Client: My target is a protein annotated as an integron, from an unclassified Methylobacterium, possibly just one domain of it.

Target: MNVPILMRGAIGEDACSETGKVIEVDPGIESFLPVQSGPGETPFREIGRLHNGDAVKVCEKIGPWIGIVYGSAPLGCRTTILVPVEQAYTGPCDHGWIMARNVNIDTK

Starting minibinder: GRSELERLVQEELSPRVLARFPNLSPINFVAYKRMLRVRAQELRAAGKSRREIRRGLRALAREFAAAQ

Folding the sequences together gives this model.
């Protein structure tokens, strides 16, 4: 089950304008943070992996879960474009859901 | 238009359908609604008829219920 991440800016604002870094990843065999296909565990599944210090772009929040875009693409992730109508992220970068406690939002 | 898609989405949010999810968390309910709305938009953008969209949303609802 894949839950779309919605891109929404007010008229004249960038979608997914907030950025942050992954923090507080618990130690483990591989020491990574699972990126979930939706905002939770069941019925969602791991679709990616992040590590402390990895950069993310924050698009929305559902409860304690945030919808993020991460990774890179040659022409960018298309998260800083004007998106006047709420729509699902379909850009070239990776996306998914992680807990807000694992992200430190960058200050401007 | 958008009112037609929202009406189709609302069919899968009816009390009868939701009775299949007796332990649906508030977060999973928001996710379920989101998935229905985006699926309806995708099917409409792909040129699907109202009946095809309804069928696709029902299939999504069944998948979500089975995964609970």
């Amino acid at each position: 089950m894949n839950v779309p991440i919605l891109m929404r800016g007010a008229i004249g604002e960038d979608a997914c304008s907030e950025t942050g870094k992954v923090i507080e990843v618990d130690p483990g065999i591989e020491s990574f943070l699972p990126v979930q296909s939706g905002p939770g565990e069941t019925p969602f599944r791991e679709i990616g992996r992040l590590h402390n210090g990895d950069a993310v772009k924050v698009c929305e929040k559902i409860g304690p879960w945030i919808g993020i875009v991460y990774g890179s693409a040659p022409l960018g992730c298309r998260t800083t474009i004007l998106v006047p109508v709420e729509q699902a992220y379909t850009g070239p970068c990776d996306h998914g859901w992680i807990m807000a406690r694992n992200v430190n939002i960058d200050t401007k | 238009g958008r009112s037609e898609l929202e009406r189709l989405v609302q069919e899968e949010l009816s009390p009868r359908v939701l009775a299949r999810f007796p332990n649906l968390s508030p977060i999973n309910f928001v996710a379920y609604k989101r998935m229905l709305r985006v699926r309806a938009q995708e099917l409409r953008a792909a040129g699907k008829s109202r009946r095809e969209i309804r069928r696709g949303l029902r299939a999504l609802a069944r998948e979500f219920a089975a995964a609970q």

Where do they meet?

Consultant: At a largely hydrophobic site made of the target's N-terminal stretch, loops carrying Pro39, Pro43 and Pro64, and strand residues including Glu60 and Ile62. The binder faces it with its third and fourth helices. All structures and outcomes here are computed estimates, not measurements.

Client: I'm tempted to drop R34I/E63L/F64V. Would I miss a better binder?

Consultant: No, predicted binding falls sharply, leaving no reliable pose. The binder's Arg34 had hydrogen-bonded to the target's Pro4 backbone and formed a salt bridge with Glu60; isoleucine can do neither. The other mutations alter contacts with the target's Met1, so blame can't be assigned.

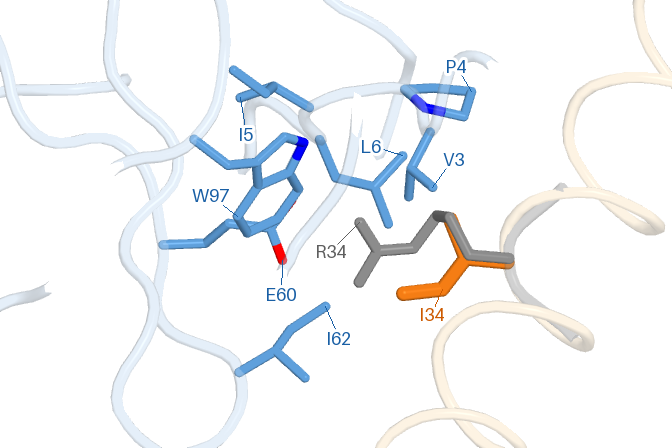
R34I overlaid on the earlier pose near Pro4 and Glu60, with the old side chain gray, the new one orange and target residues blue. Here and below, any dashes link polar atoms that lie close in one sampled model; the description keeps to bonds found in a majority of the models.

Client: Is I27E/N28R/A31I stronger or weaker?

Consultant: Much weaker in the model, with no dependable placement. Ile27 lay against the target's Pro39 and Pro64, and Ala31 against Val3 and Pro39. Added charge and bulk may both suit that nonpolar surface poorly.

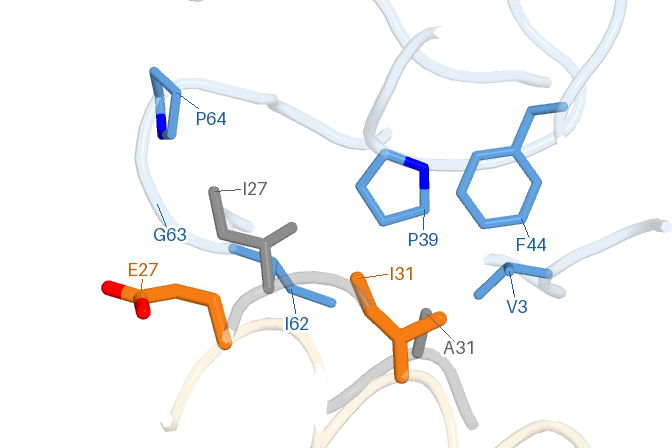
A31I and I27E near the target's Val3, Pro39 and Pro64.

Client: What's the outcome of R34Q?

Consultant: A predicted improvement, making it the current lead. Glutamine keeps the Pro4 backbone hydrogen bond and the contacts with the target's Val3 and Leu6, while a hydrogen bond to Glu60 replaces the salt bridge. A shorter, neutral donor seems to fit better.

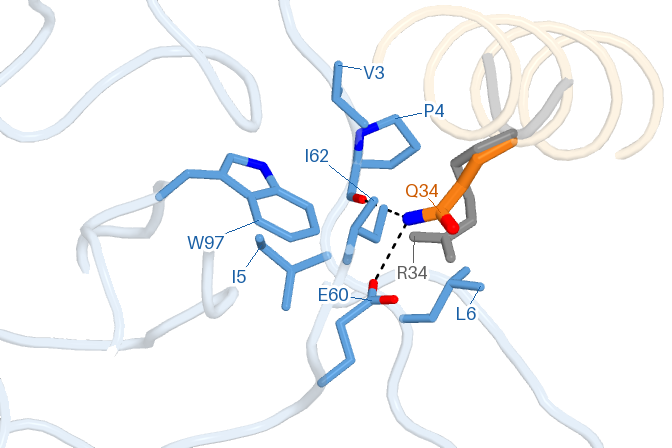
R34Q beside the target's Pro4, Leu6 and Glu60.

Client: Can I order N28R/L36M/V38G without losing binding?

Consultant: No, expect a steep drop; the pose becomes uncertain. Asn28 only grazed the target and Leu36 made no consistent contact, but Val38 rested on the target's Pro4 and Ala88. Glycine removes that side chain and may loosen the helix, though it isn't tested alone.

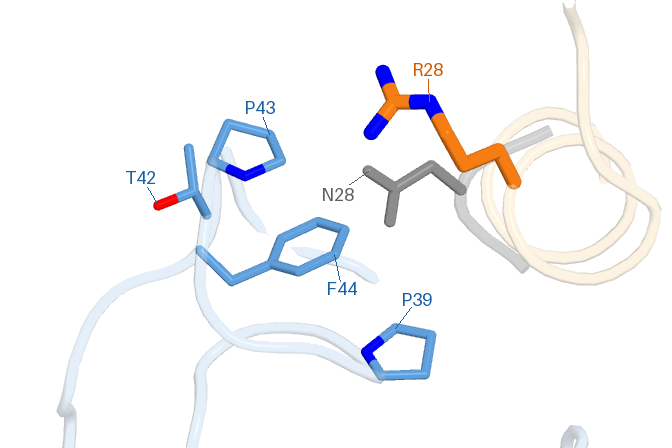
N28R near the target's Thr42, Pro43 and Phe44.

Client: Would skipping L60F/E63L cost me a better binder?

Consultant: No, it's predicted to be far worse, without a trustworthy pose. The binder's Leu60 brushed the target's Met1, and Glu63 lay against it. Those contacts don't explain so large a loss.

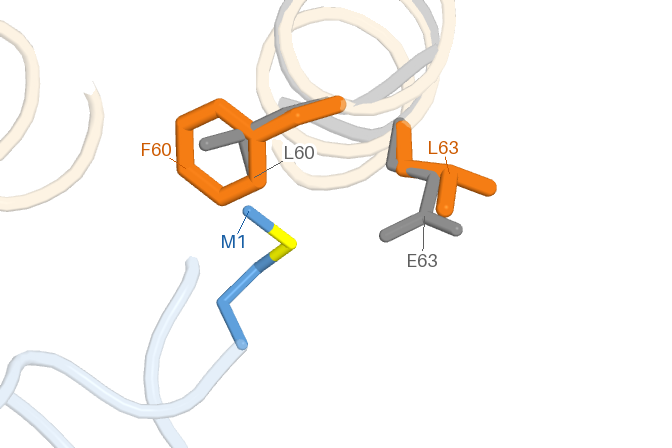
E63L and L60F overlaid on the earlier pose beside the target's Met1.

Client: Stronger or weaker for A31G/Q34K?

Consultant: Far weaker by prediction, and the binder isn't reliably placed. Glycine removes the methyl touching the target's Val3 and Pro39, and lysine may not reproduce glutamine's hydrogen bonds to Pro4 and Glu60.

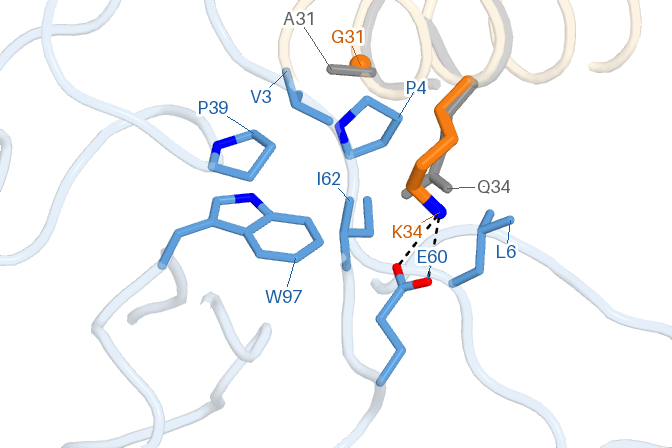
Q34K and A31G near the target's Val3, Pro4, Pro39 and Glu60.

Client: What does I27F/E63Y/A67V do?

Consultant: It greatly reduces predicted binding, and no convincing pose emerges. Ile27 touched the target's Pro39 and Pro64, Glu63 its Met1, and Ala67 its Pro43. All three grow, so crowding is plausible.

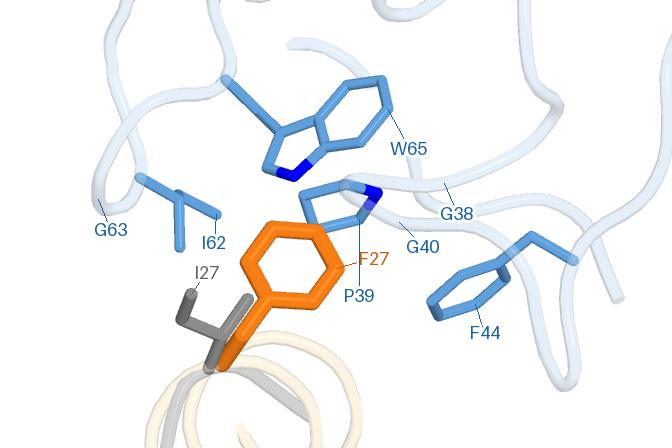
I27F overlaid on the earlier pose near the target's Pro39, Ile62 and Trp65.

Client: Is V30S/F64Q/A67F safe to order?

Consultant: No, binding likely drops steeply, with the placement unresolved. Polar residues replace Val30, which met the target's Ile62, and Phe64, which met Met1 and Phe44. A large ring also replaces alanine beside Pro43. Any of these could contribute.

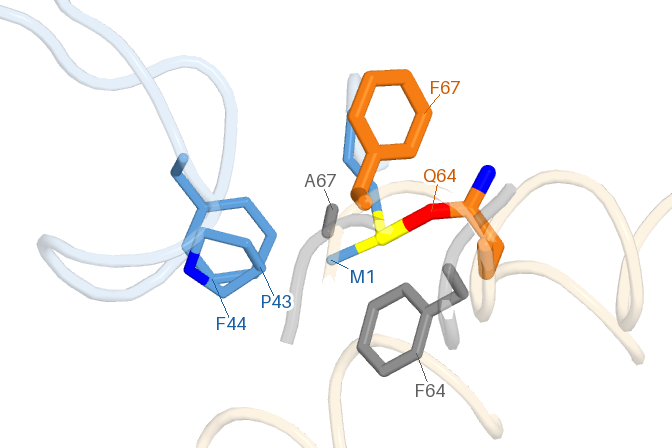
F64Q and A67F near the target's Met1, Pro43 and Phe44.

Client: Would I miss anything by dropping R2P/V30T/A59E?

Consultant: Yes, keep it; it's predicted to bind better and becomes the current lead. Thr30 has roughly valine's shape and retains the contact with the target's Ile62. Positions 2 and 59 make no lasting contact before or after, and Glu63 loses its hold on the target's Met1. The contacts don't explain the gain.

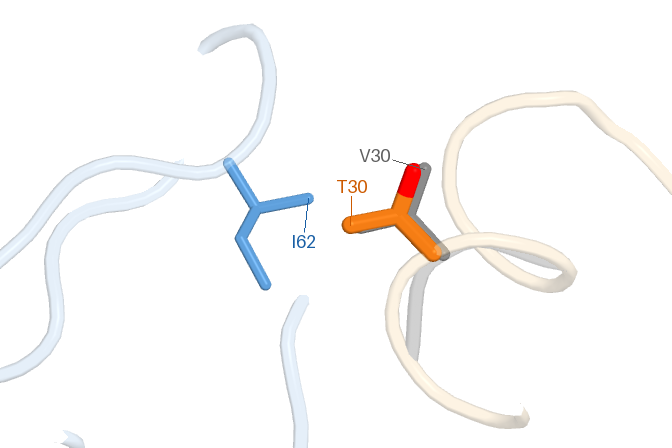
V30T beside the target's Ile62.

Client: And F64V alone, stronger or weaker?

Consultant: Weaker in the model. Valine still reaches the target's Met1, but presumably covers that flexible, nonpolar side chain less fully than phenylalanine does.

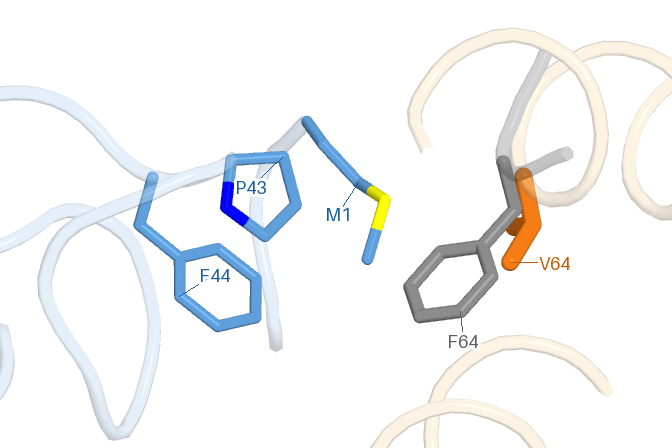
F64V near the target's Met1, Pro43 and Phe44.

Client: What comes of Q34F?

Consultant: A large predicted reduction, with no credible pose. A phenyl ring can't replace the hydrogen bonds to the target's Pro4 backbone and Glu60, and may be too bulky there.

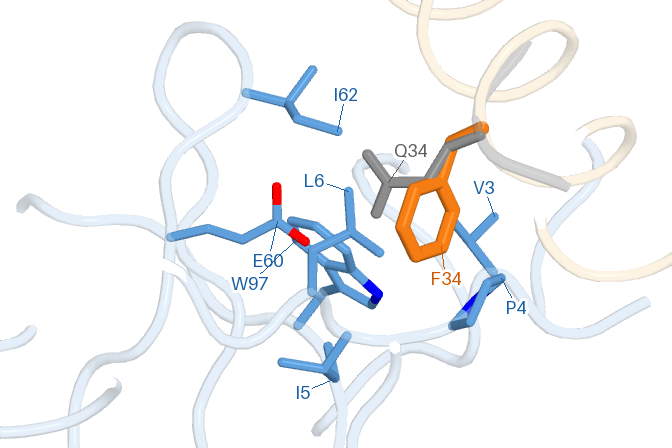
Q34F overlaid on the earlier pose near the target's Pro4, Leu6 and Glu60.

Client: Can I order V38T without worry?

Consultant: No, computed binding drops sharply. Threonine keeps the contact with the target's Pro4 but loses Ala88. The swap tolerated at position 30 apparently puts a hydroxyl where this patch prefers a methyl.

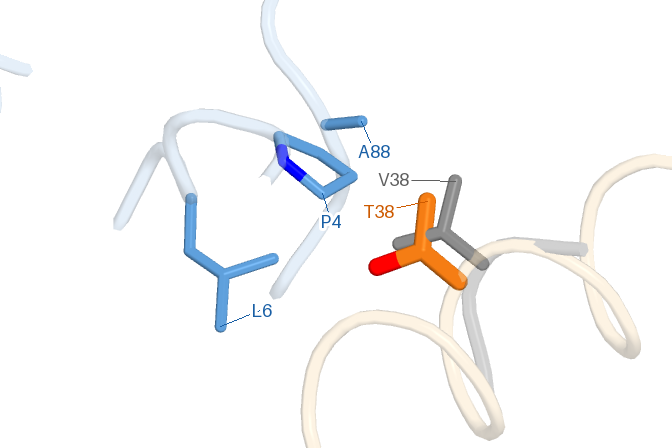
V38T near the target's Pro4, Leu6 and Ala88.

Client: If I leave out V38L, do I miss a better binder?

Consultant: No, predicted binding declines. Leucine keeps the target's Pro4 and Ala88 and adds Leu6 and Gln87. More contact needn't mean a better fit, and the spot seems sized for valine.

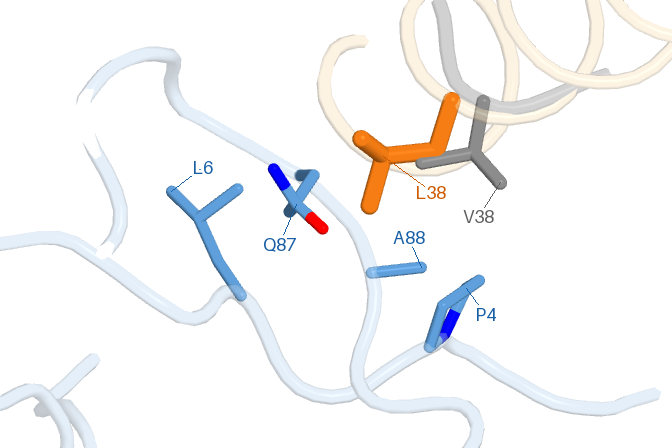
V38L among the target's Pro4, Leu6, Gln87 and Ala88.

Client: Is F21M/N28L stronger or weaker?

Consultant: Stronger by prediction, so it becomes the current lead. Where Asn28 merely skimmed the target's loop, Leu28 settles against Pro43 and Phe44. That hydrophobic contact is the likeliest reason, although position 21, in a binder loop with no steady target contact, could contribute indirectly.

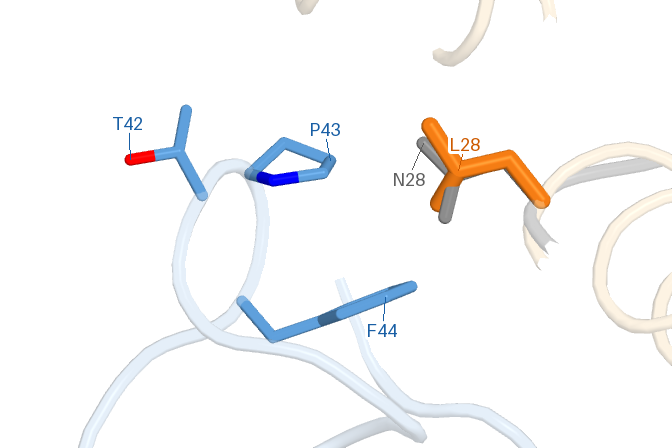
N28L beside the target's Thr42, Pro43 and Phe44.

Client: What's the outcome of I27M/T30S/E63R?

Consultant: A large modelled reduction. Met27 keeps the target's Pro39 and Ile62 but trades Gly63 and Pro64 for Trp65. Ser30, lacking threonine's methyl, hardly reaches Ile62, and position 63 still only brushes Met1. Looser packing around Ile62 may be responsible.

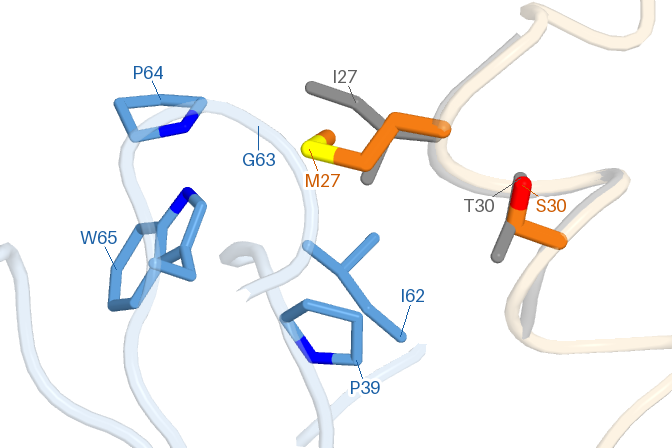
I27M and T30S near the target's Pro39, Ile62, Pro64 and Trp65.

Client: Can I order Q34M and keep binding?

Consultant: No, expect a large loss. Methionine lies against the target's Leu6, Glu60, Ile62 and Trp97 but forms neither of glutamine's hydrogen bonds. With their sizes so similar, this suggests the polar bonds matter more than extra packing.

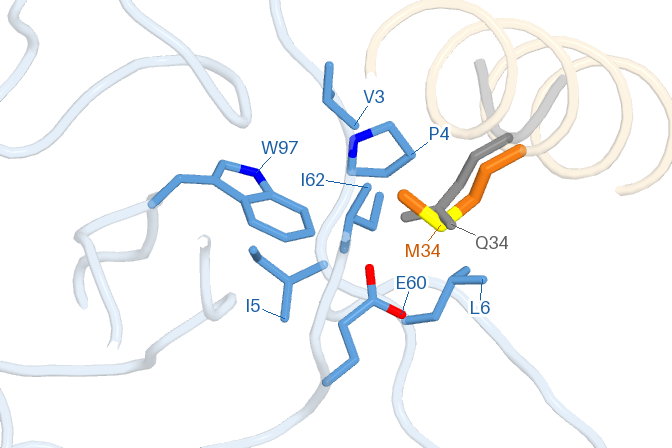
Q34M among the target's Leu6, Glu60, Ile62 and Trp97.

Client: I'm tempted to drop Q34R. Would that be a loss?

Consultant: No, predicted binding declines. Arginine keeps the Pro4 hydrogen bond and restores the Glu60 salt bridge, but sits near the target's like-charged Arg8. The binder's Ile27 also loses Gly63 and Pro64. Repulsion and a shifted fit may outweigh the salt bridge.

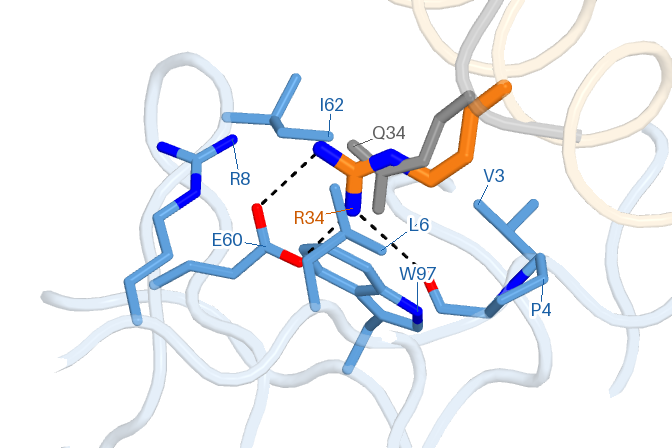
Q34R near the target's Pro4, Arg8 and Glu60.

Client: Stronger or weaker with T30I/A31V/E63Q?

Consultant: Much weaker in the model. Ile30 still meets the target's Ile62, and Val31 its Val3 and Pro39, but Gln63 loses a faint touch on Met1 and Ile27 leaves Gly63 and Pro64. The bulkier residues may push the helix outward.

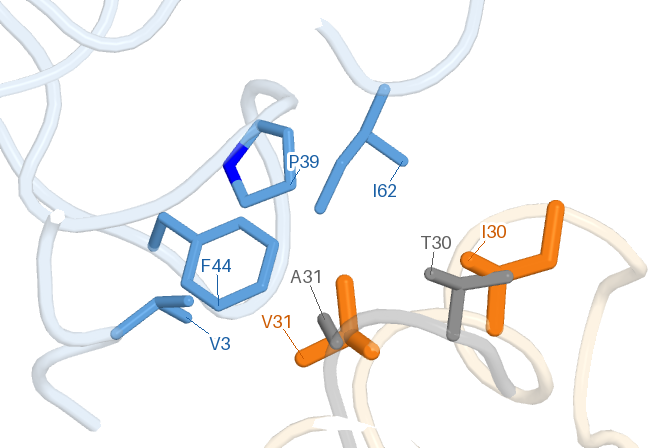
A31V and T30I near the target's Val3, Pro39 and Ile62.

Client: Which design comes out best overall?

Consultant: The lead from the F21M/N28L round, carrying R2P/F21M/N28L/V30T/R34Q/A59E. It's predicted to bind far better than the start, with a confidently modelled interface.

Its sequence: GPSELERLVQEELSPRVLARMPNLSPILFTAYKQMLRVRAQELRAAGKSRREIRRGLRELAREFAAAQ

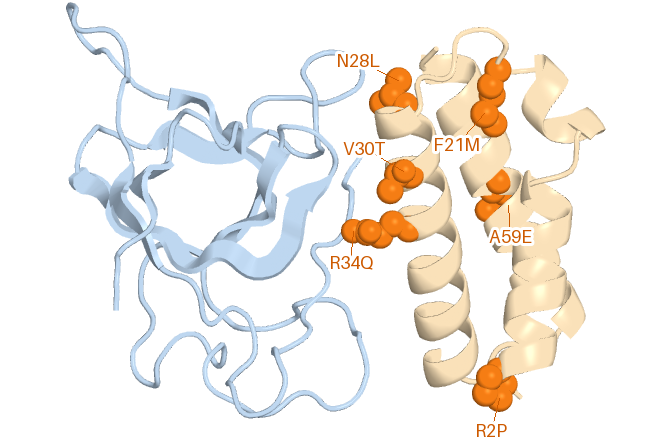
The final complex, with the target pale blue, the binder pale orange and side chains that differ from the start as orange spheres.

Client: So what does this target want?

Consultant: The predictions favor a snug, mostly nonpolar helix face with one polar anchor. That anchor is the binder's Gln34, hydrogen-bonding to the target's Pro4 backbone and Glu60. Arginine does less well there, and hydrophobic replacements far worse. Single mutations also support Val38 against Pro4 and Ala88, and Phe64 against Met1.

Combined mutations point, less firmly, to Ile27 against the target's Pro39 and Ile62 to Pro64, Leu28 against Pro43 and Phe44, Thr30 against Ile62, and a small Ala31 against Val3 and Pro39. Met35, on Met1 and Val3, is never varied, and Ala67, on Pro43, never alone.

The predictions argue against losing the anchor's hydrogen bonds, placing positive charge near the target's Arg8, making position 38 polar or larger, shrinking position 64, and probably adding bulk at 30 and 31.